User: The target is a xylose isomerase-like TIM barrel domain-containing protein from Streptomycetaceae.

Target sequence: MSTLREGGRARQRRDDRTPAARRPAIRFGGIGDEAAPDLAGQIDALEQLGWRELELRTVDGVWVADLHTRQVRSIATTLKRHGIRVSGLASRIGNWASDITGDPTADVLEFHRLAVRAELLGTDRIRIMSYPNATGLPAAEWRRLALERMHGFAIGAEHGNQVVLHENCAGWGGSSIENTLDLMTSVDNPGLRLLHDTGNGVPYGYDGFELLRRSVEYVDHVHIKDAVGDGERTRYVLPGTGDARLAESLRLLTARGWRGGWSLEPHLATRPHEGLAADGRSENGSESGFVAAGRALTALVEREVLPHSPGWRLVPGGLAWEAPTPRQAEPADASADAAVGVASGAH

Starting minibinder: SSSDKYKAVIIKIEEGRYDVYIIERGEPSDPENAVETFRDVYLQILRDSEGKLRLVGVFLEVDDVEFDLIVTFDDEGNYTTEVEEV

The two are predicted to dock like this:
Amino acid sequence: MSTLREGGRARQRRDDRTPAARRPAIRFGGIGDEAAPDLAGQIDALEQLGWRELELRTVDGVWVADLHTRQVRSIATTLKRHGIRVSGLASRIGNWASDITGDPTADVLEFHRLAVRAELLGTDRIRIMSYPNATGLPAAEWRRLALERMHGFAIGAEHGNQVVLHENCAGWGGSSIENTLDLMTSVDNPGLRLLHDTGNGVPYGYDGFELLRRSVEYVDHVHIKDAVGDGERTRYVLPGTGDARLAESLRLLTARGWRGGWSLEPHLATRPHEGLAADGRSENGSESGFVAAGRALTALVEREVLPHSPGWRLVPGGLAWEAPTPRQAEPADASADAAVGVASGAH
Amino acid sequence: SSSDKYKAVIIKIEEGRYDVYIIERGEPSDPENAVETFRDVYLQILRDSEGKLRLVGVFLEVDDVEFDLIVTFDDEGNYTTEVEEV
């Protein structure tokens, strides 16, 4: 009898015939529930920015893993009609509320639910974190348990032709630069890659630019966030107005020929997954804090990134790279910011 | 039954997708001997917080209705299944 599921699902790569006509080497997008709770509002925010990449976390306050597959298919149809691609799915796996000593079953179920939804939505990317030390274990035991779980998800993702993206936030890998590198070198599996959040070094007490510089070869996706302060006094701000060394991080990506997605996560709107009130609404009153942050990102890139990034230019929805003509592409200070070649980013 | 003990035979269909056949120990590991079958499952094997072996995953049925699957084996090889529509 058939070895395939009823319902006709076969594993597929993303459909190359998708009508997203322009695929910049670096694609701007965002975590849409930062702009609005409903799908239509998330799409509207992206369209106001001319962007075509959506990172799904919640729709109408419901995590993607908890949406019925019928709803997910409807979302997929709607996104296709708007020419919007899904860059990845957010999860609760290993996040700040996780208990590393607890039963792993719920997180494994969430992973497999998201694997199903990733196929339906045309993405192979699932964001995870690496489990906080909720019970105060000795550091060596916390490490052992966290790496064991992360290795399991990496293997599961690899076997399913997917990638789990570890975000520097809570958990073993989010607690320091050294622990992030330890995670990547110890697990050492193509099913585990990094999602670099440009702003999370501020609340967690490390230099986000230095994390990126030391880990860029592992990075397949980027969250754009800027912040001031430290620890519990952190305040999130428009891209380019904070202390996260955002411009330097973006210049590093262009200088390395990095390719992939930059998802805006400004924390300037309502954060339904954390229950926090919105702030940073645009004074225009007709656009969300998300849209204002997206315009700030574009302005930052034009003013502070592109002048140091030969061969890169702003296009609708992101940055395109075009090999410069030799000797015409080498400005006087190119030795500090040399951009050569194309690096493999997100695959 | 004459045996209260079971085994799981897991056959890879493609990367990340498996058929699961629950078969009485002592029977050949042939799908025809399965007392319970789950097809085309996104599946992972783990131990729960009590140390029990589990097969954990999801599968789709007609019209893409999704079900959670949890198969738990006790220390004696008996098993339970939990199947829940998502």

Every structure and binding outcome here comes from computation rather than experiment.

The starting binder is the first reference. Its E14, F59 and L69 only graze target R11, R5 and L109, respectively. Is the E14F/F59L/L69R variant predicted to bind more tightly?

Model: No, far less tightly, and no reliable binding pose emerges. Such faint contacts do not explain the loss. L69R might disturb the binder's fold by burying a charge, but its effect cannot be separated from the others.

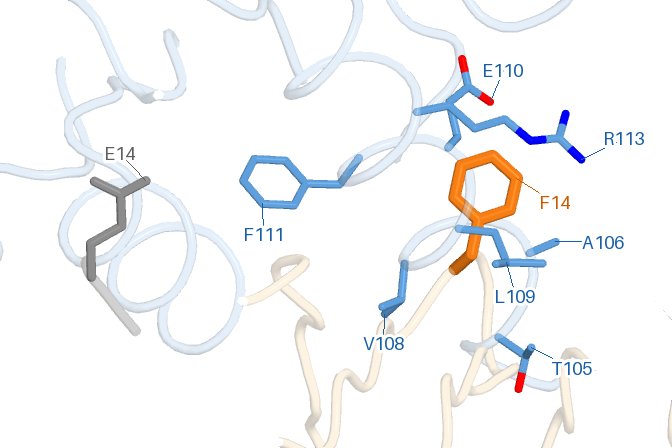
E14F overlaid on the reference pose near target T105, V108 and L109, with the old side chain gray, the new one orange and target residues blue. Each close-up shows one of several predicted models, with close polar atoms joined by dashes; the text goes by what most predictions agree on, which may be fewer bonds.

User: Binder R17 forms a salt bridge with target E119, D40 has a salt bridge and hydrogen bonds with target R5, and I70 rests against target T105 and L109. Does R17W/D40E/I70T strengthen or weaken the modelled complex?

Model: It weakens it greatly, leaving the binder's placement uncertain. Removing a charge pair, lengthening an acid and shrinking a hydrophobic side chain could each contribute.

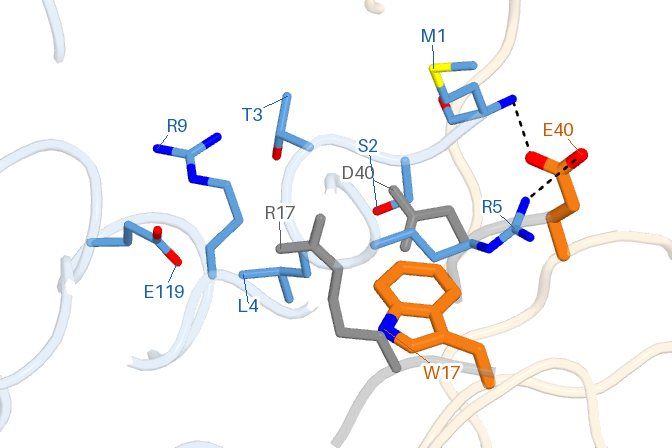
R17W and D40E near target R5, R9 and E119.

User: Binder D19 has no lasting target contact, D48 sits near the like-charged target D103, and F59 brushes target R5. Is predicted binding stronger or weaker with D19S/D48S/F59M?

Model: Much weaker, with no dependable pose. Any relief of repulsion at D48 is apparently outweighed, and the contacts do not say by what.

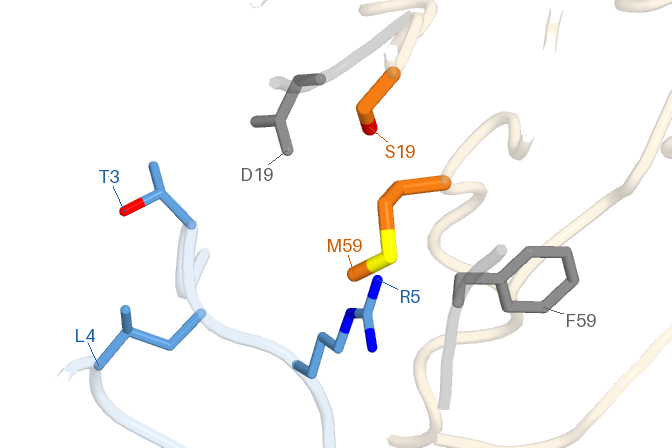
D19S and F59M overlaid on the reference pose near target T3, L4 and R5.

User: Binder L53, on strand 5, makes no steady contact with the target. Is L53I expected to bind more tightly than the reference?

Model: No, about as tightly. Isoleucine also stays off the target, which probably explains why this conservative substitution matters little. The reference stays.

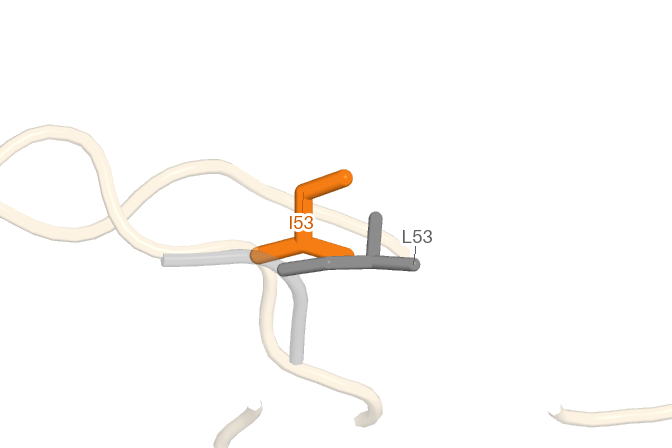
L53I, with no target residue close enough to show.

User: D48N/V56Q/D68F changes the binder's acid near target D103, its valine against target T105, V108 and L109, and its aspartate that touches target L109 and pairs with R113. Does it strengthen or weaken the complex?

Model: It is predicted to weaken it sharply, and no convincing arrangement remains. A polar amide on a largely hydrophobic patch and a lost salt bridge are both plausible causes.

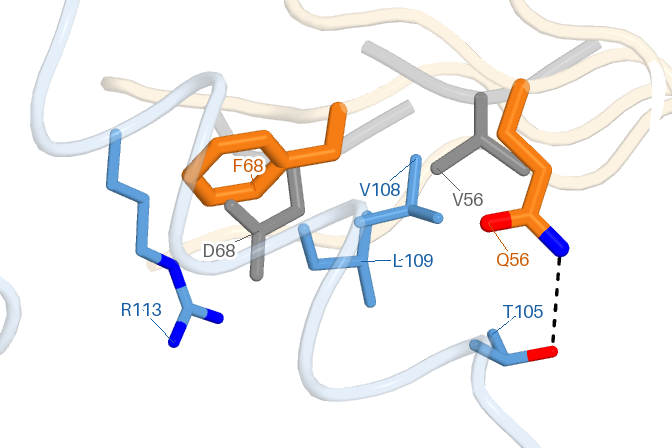
V56Q and D68F with target T105, V108, L109 and R113.

User: Binder L60 lies against target R5 and V116, while its neighbours E61 and V62 have no persistent target contacts. Stronger or weaker for L60E/E61K/V62N?

Model: Far weaker in the prediction, with no settled pose. A carboxylate would suit target V116 poorly, although the other substitutions may also hurt.

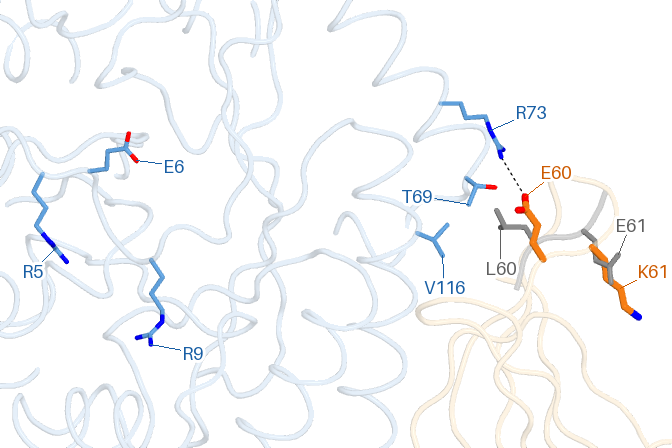
L60E and E61K near target R5, T69, R73 and V116.

User: L60D alone replaces that same leucine beside target R5 and V116. Does this variant bind more tightly than the reference?

Model: No, it is predicted to bind less tightly. D60 holds no steady contact and the binder shifts. Binder Q44 reaches target G152 and D68 hydrogen-bonds to target H112, but binder Y42 leaves target H112 and V116, and G16 loses its backbone hydrogen bond to target H159. This suggests that a hydrophobic residue at position 60 helps seat the binder.

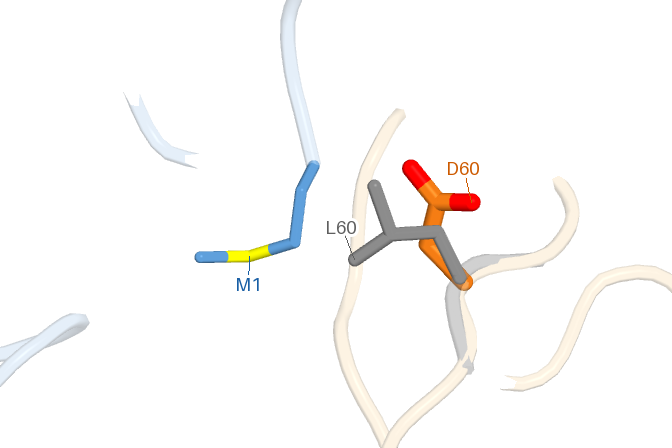
L60D near target M1, with the old binder overlaid on the new pose.

User: Binder V56, on strand 5, nestles against T105, V108 and L109 on a target helix. Does V56W strengthen or weaken the complex?

Model: It weakens the modelled complex severely, and the binder finds no clear position. Tryptophan is probably too bulky. Together with the variant containing V56Q, this hints that the site needs something both small and nonpolar.

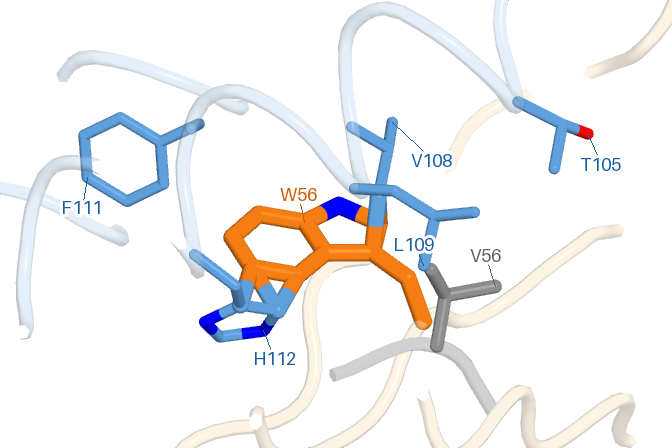
V56W with target T105, V108, L109 and H112.

User: D19H changes a residue on binder strand 2 that does not regularly touch the target. Is predicted binding stronger or weaker?

Model: Neither; about equal. Histidine finds no lasting partner either, so the position seems to contribute little. The substitution is not kept.

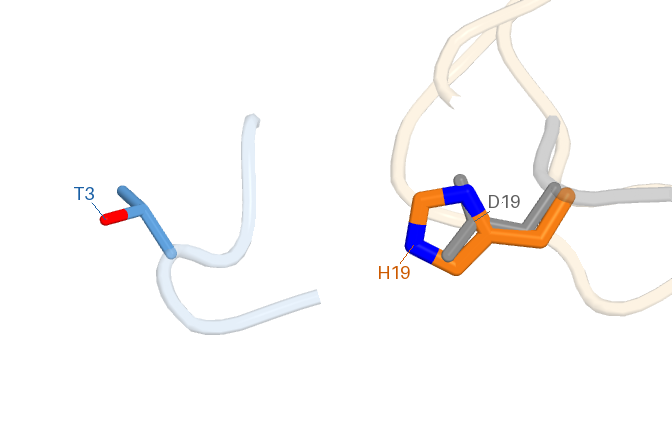
D19H near target T3.

User: Binder Q44, on strand 4, touches target V108 and H112, while binder E61 and N78 lack stable target contacts. Does Q44H/E61D/N78E bind more tightly than the reference?

Model: Yes, it is predicted to bind more tightly, and it becomes the reference. H44 keeps both contacts, reaches target F111 and hydrogen-bonds to target H112, although binder D64 stops packing against target R73. A ring that can both pack and hydrogen-bond may suit this partly aromatic surface, but the gain belongs to the three substitutions together.

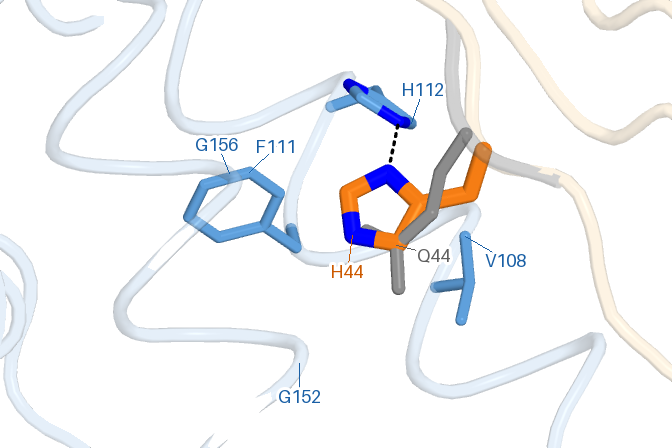
Q44H with target V108, F111, H112 and G152.

User: In this reference, binder L60 leans on target V116. Does L60I strengthen or weaken the complex?

Model: It does neither in the prediction. Isoleucine still meets V116, probably because it keeps the hydrophobic character that aspartate and glutamate lack. Leucine stays.

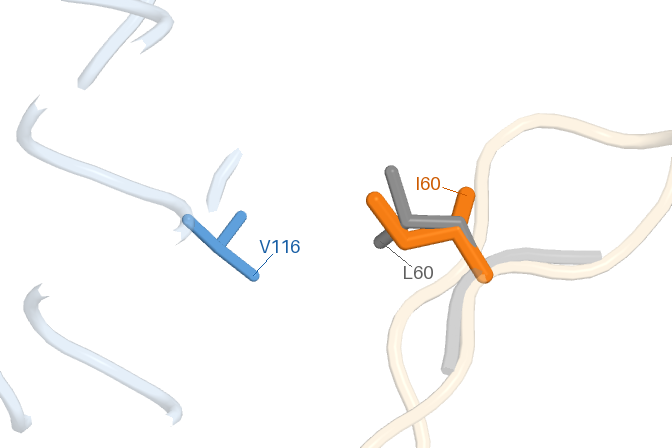
L60I beside target V116.

User: Binder R54, on strand 5, makes a salt bridge with target D103 and a hydrogen bond with target T105. Which word fits R54E's binding, stronger or weaker?

Model: Weaker, by a large computed margin, with no trustworthy pose. Reversing the charge likely turns attraction into repulsion at target D103, which already has binder D48 nearby.

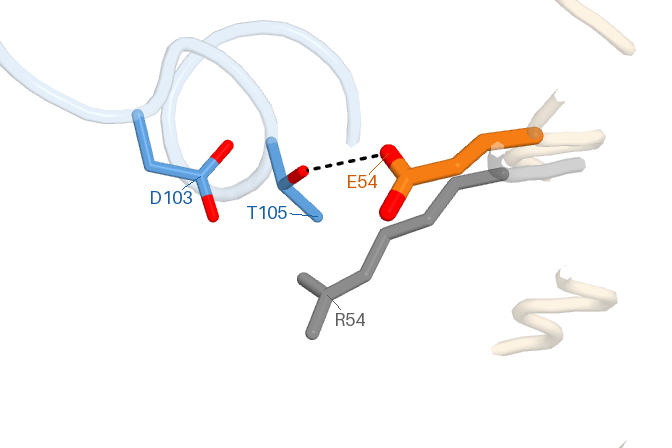
R54E with target D103 and T105.

User: R54Y/E66T/I70Y replaces that arginine along with two residues on binder strand 6. E66 touches target T69 and pairs with R117, and I70 contacts target T105 and L109. Is tighter binding predicted?

Model: No, much looser binding, and the placement is unresolved. Lost salt bridges and crowding by the tyrosines could all play a part.

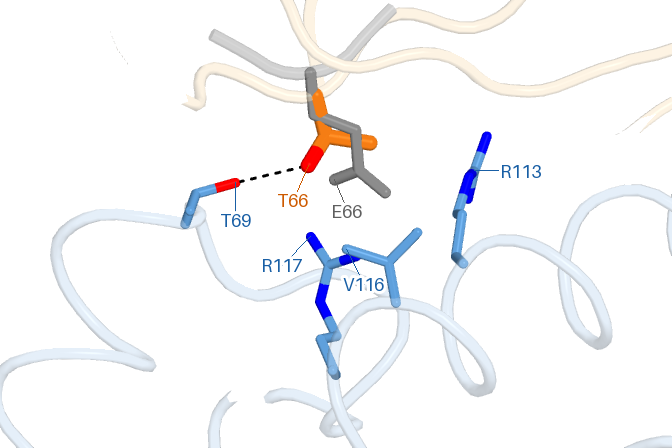
E66T near target T69, R113, V116 and R117.

User: Binder L46, on strand 4, sits against target P104 and V108. Does L46S strengthen or weaken the complex?

Model: It greatly weakens the predicted complex, leaving no well-defined pose. Serine is probably too short and polar to cover these nonpolar side chains.

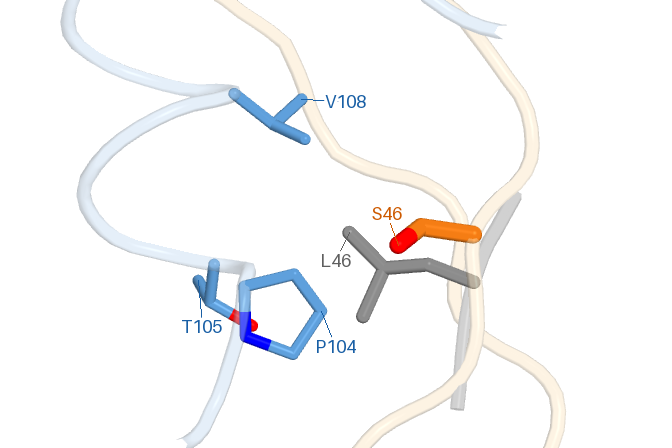
L46S with target P104, T105 and V108.

User: Binder G57, on strand 5, only skims target L109 and H112. Is G57R expected to make binding stronger or weaker?

Model: Far weaker, and the binder cannot be placed reliably. Glycine's light contact need not mean spare room: arginine may collide with the target helix or disrupt the binder's own packing.

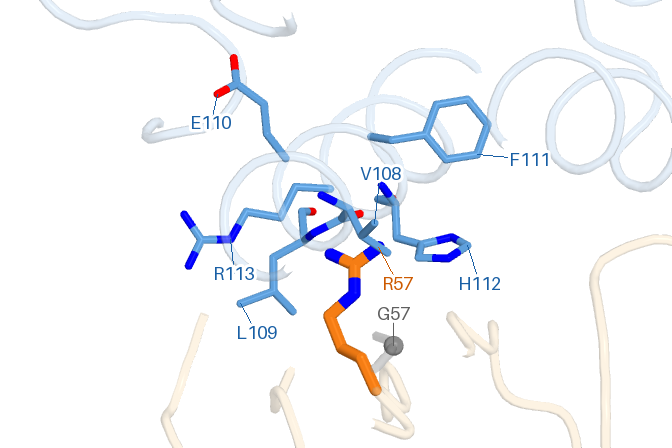
G57R overlaid on the reference pose near target L109, H112 and R113.

User: Binder E36, on strand 3, has no consistent target contact. Does the E36V variant bind more tightly than the reference?

Model: Yes, far more tightly by prediction, and it becomes the reference. V36 makes no steady contact either. Elsewhere, binder Y42 gains target G156 and H159 while giving up V116 and its hydrogen bond to E119. Binder H44 gains target G152, and binder G16 loses its backbone hydrogen bond to target H159. Valine favors strands and may steady the sheet, but direct contacts do not explain the gain.

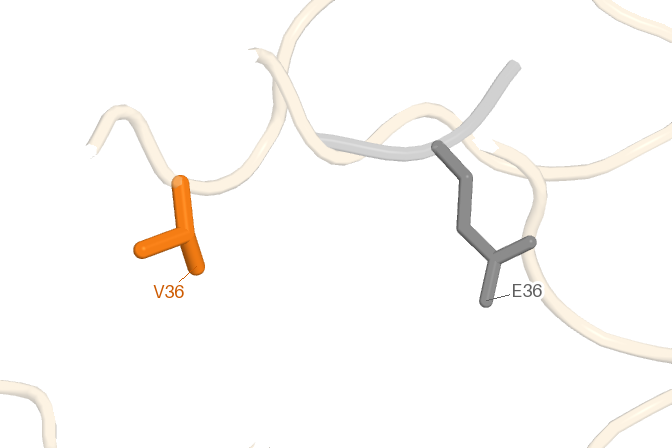
E36V with the old binder overlaid on the new pose and no target residue close enough to show.

User: Binder H44 now contacts target V108, H112, G152 and F153 and hydrogen-bonds to H112. Binder I45 has no steady target contact, and V86 grazes target H68. Does H44Q/I45R/V86H strengthen or weaken the complex?

Model: It weakens the modelled complex, so the reference stays. Q44 keeps only target V108, R45 finds no lasting partner, and H86 brushes target R113. The pose shifts, costing binder S49 its hydrogen bonds to target D103 and binder V58 its contact with target V116. This fits a useful role for H44, though again it does not change alone.

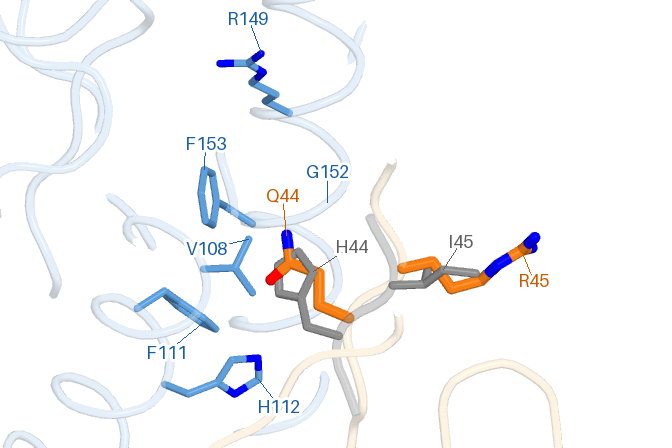
H44Q and I45R near target V108, H112, G152 and F153.

User: Which design is best overall, and what does this target want from a binder?

Model: The best carries E36V/Q44H/E61D/N78E. It has a confidently modelled interface and is predicted to bind far better than the start.

Its sequence: SSSDKYKAVIIKIEEGRYDVYIIERGEPSDPENAVVTFRDVYLHILRDSEGKLRLVGVFLDVDDVEFDLIVTFDDEGEYTTEVEEV

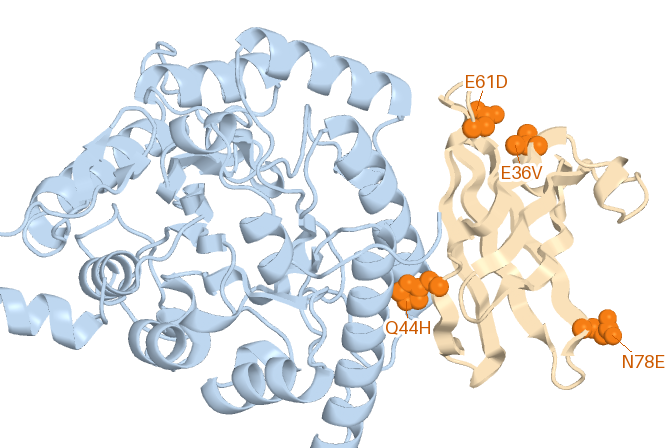
The whole final complex, with the target pale blue, the binder pale orange and the E36V/Q44H/E61D/N78E side chains as orange spheres.

The predictions favor a sheet that lays aliphatic side chains against the target's helices. Binder L46, V56 and I70 cover target T105, V108 and L109, while binder V58 and L60 meet target V116, with isoleucine also tolerated at 60. Beside them, the rings of binder Y42 and H44 span target H112 and the helix running from G152 to H159.

Around this center, the predictions favor complementary polar groups. Binder S49 and R54 hydrogen-bond to target D103 and T105, respectively, and the binder's acidic D64, E66 and D68 pair with the target's cluster of R73, R113 and R117. Several of these roles rest on modelled contacts rather than isolated substitutions. Away from the interface, valine is favored over glutamate at binder position 36.

On the binder, the predictions argue against a small polar residue at 46, an acid at 54 or 60, and bulky side chains at 56 or 57.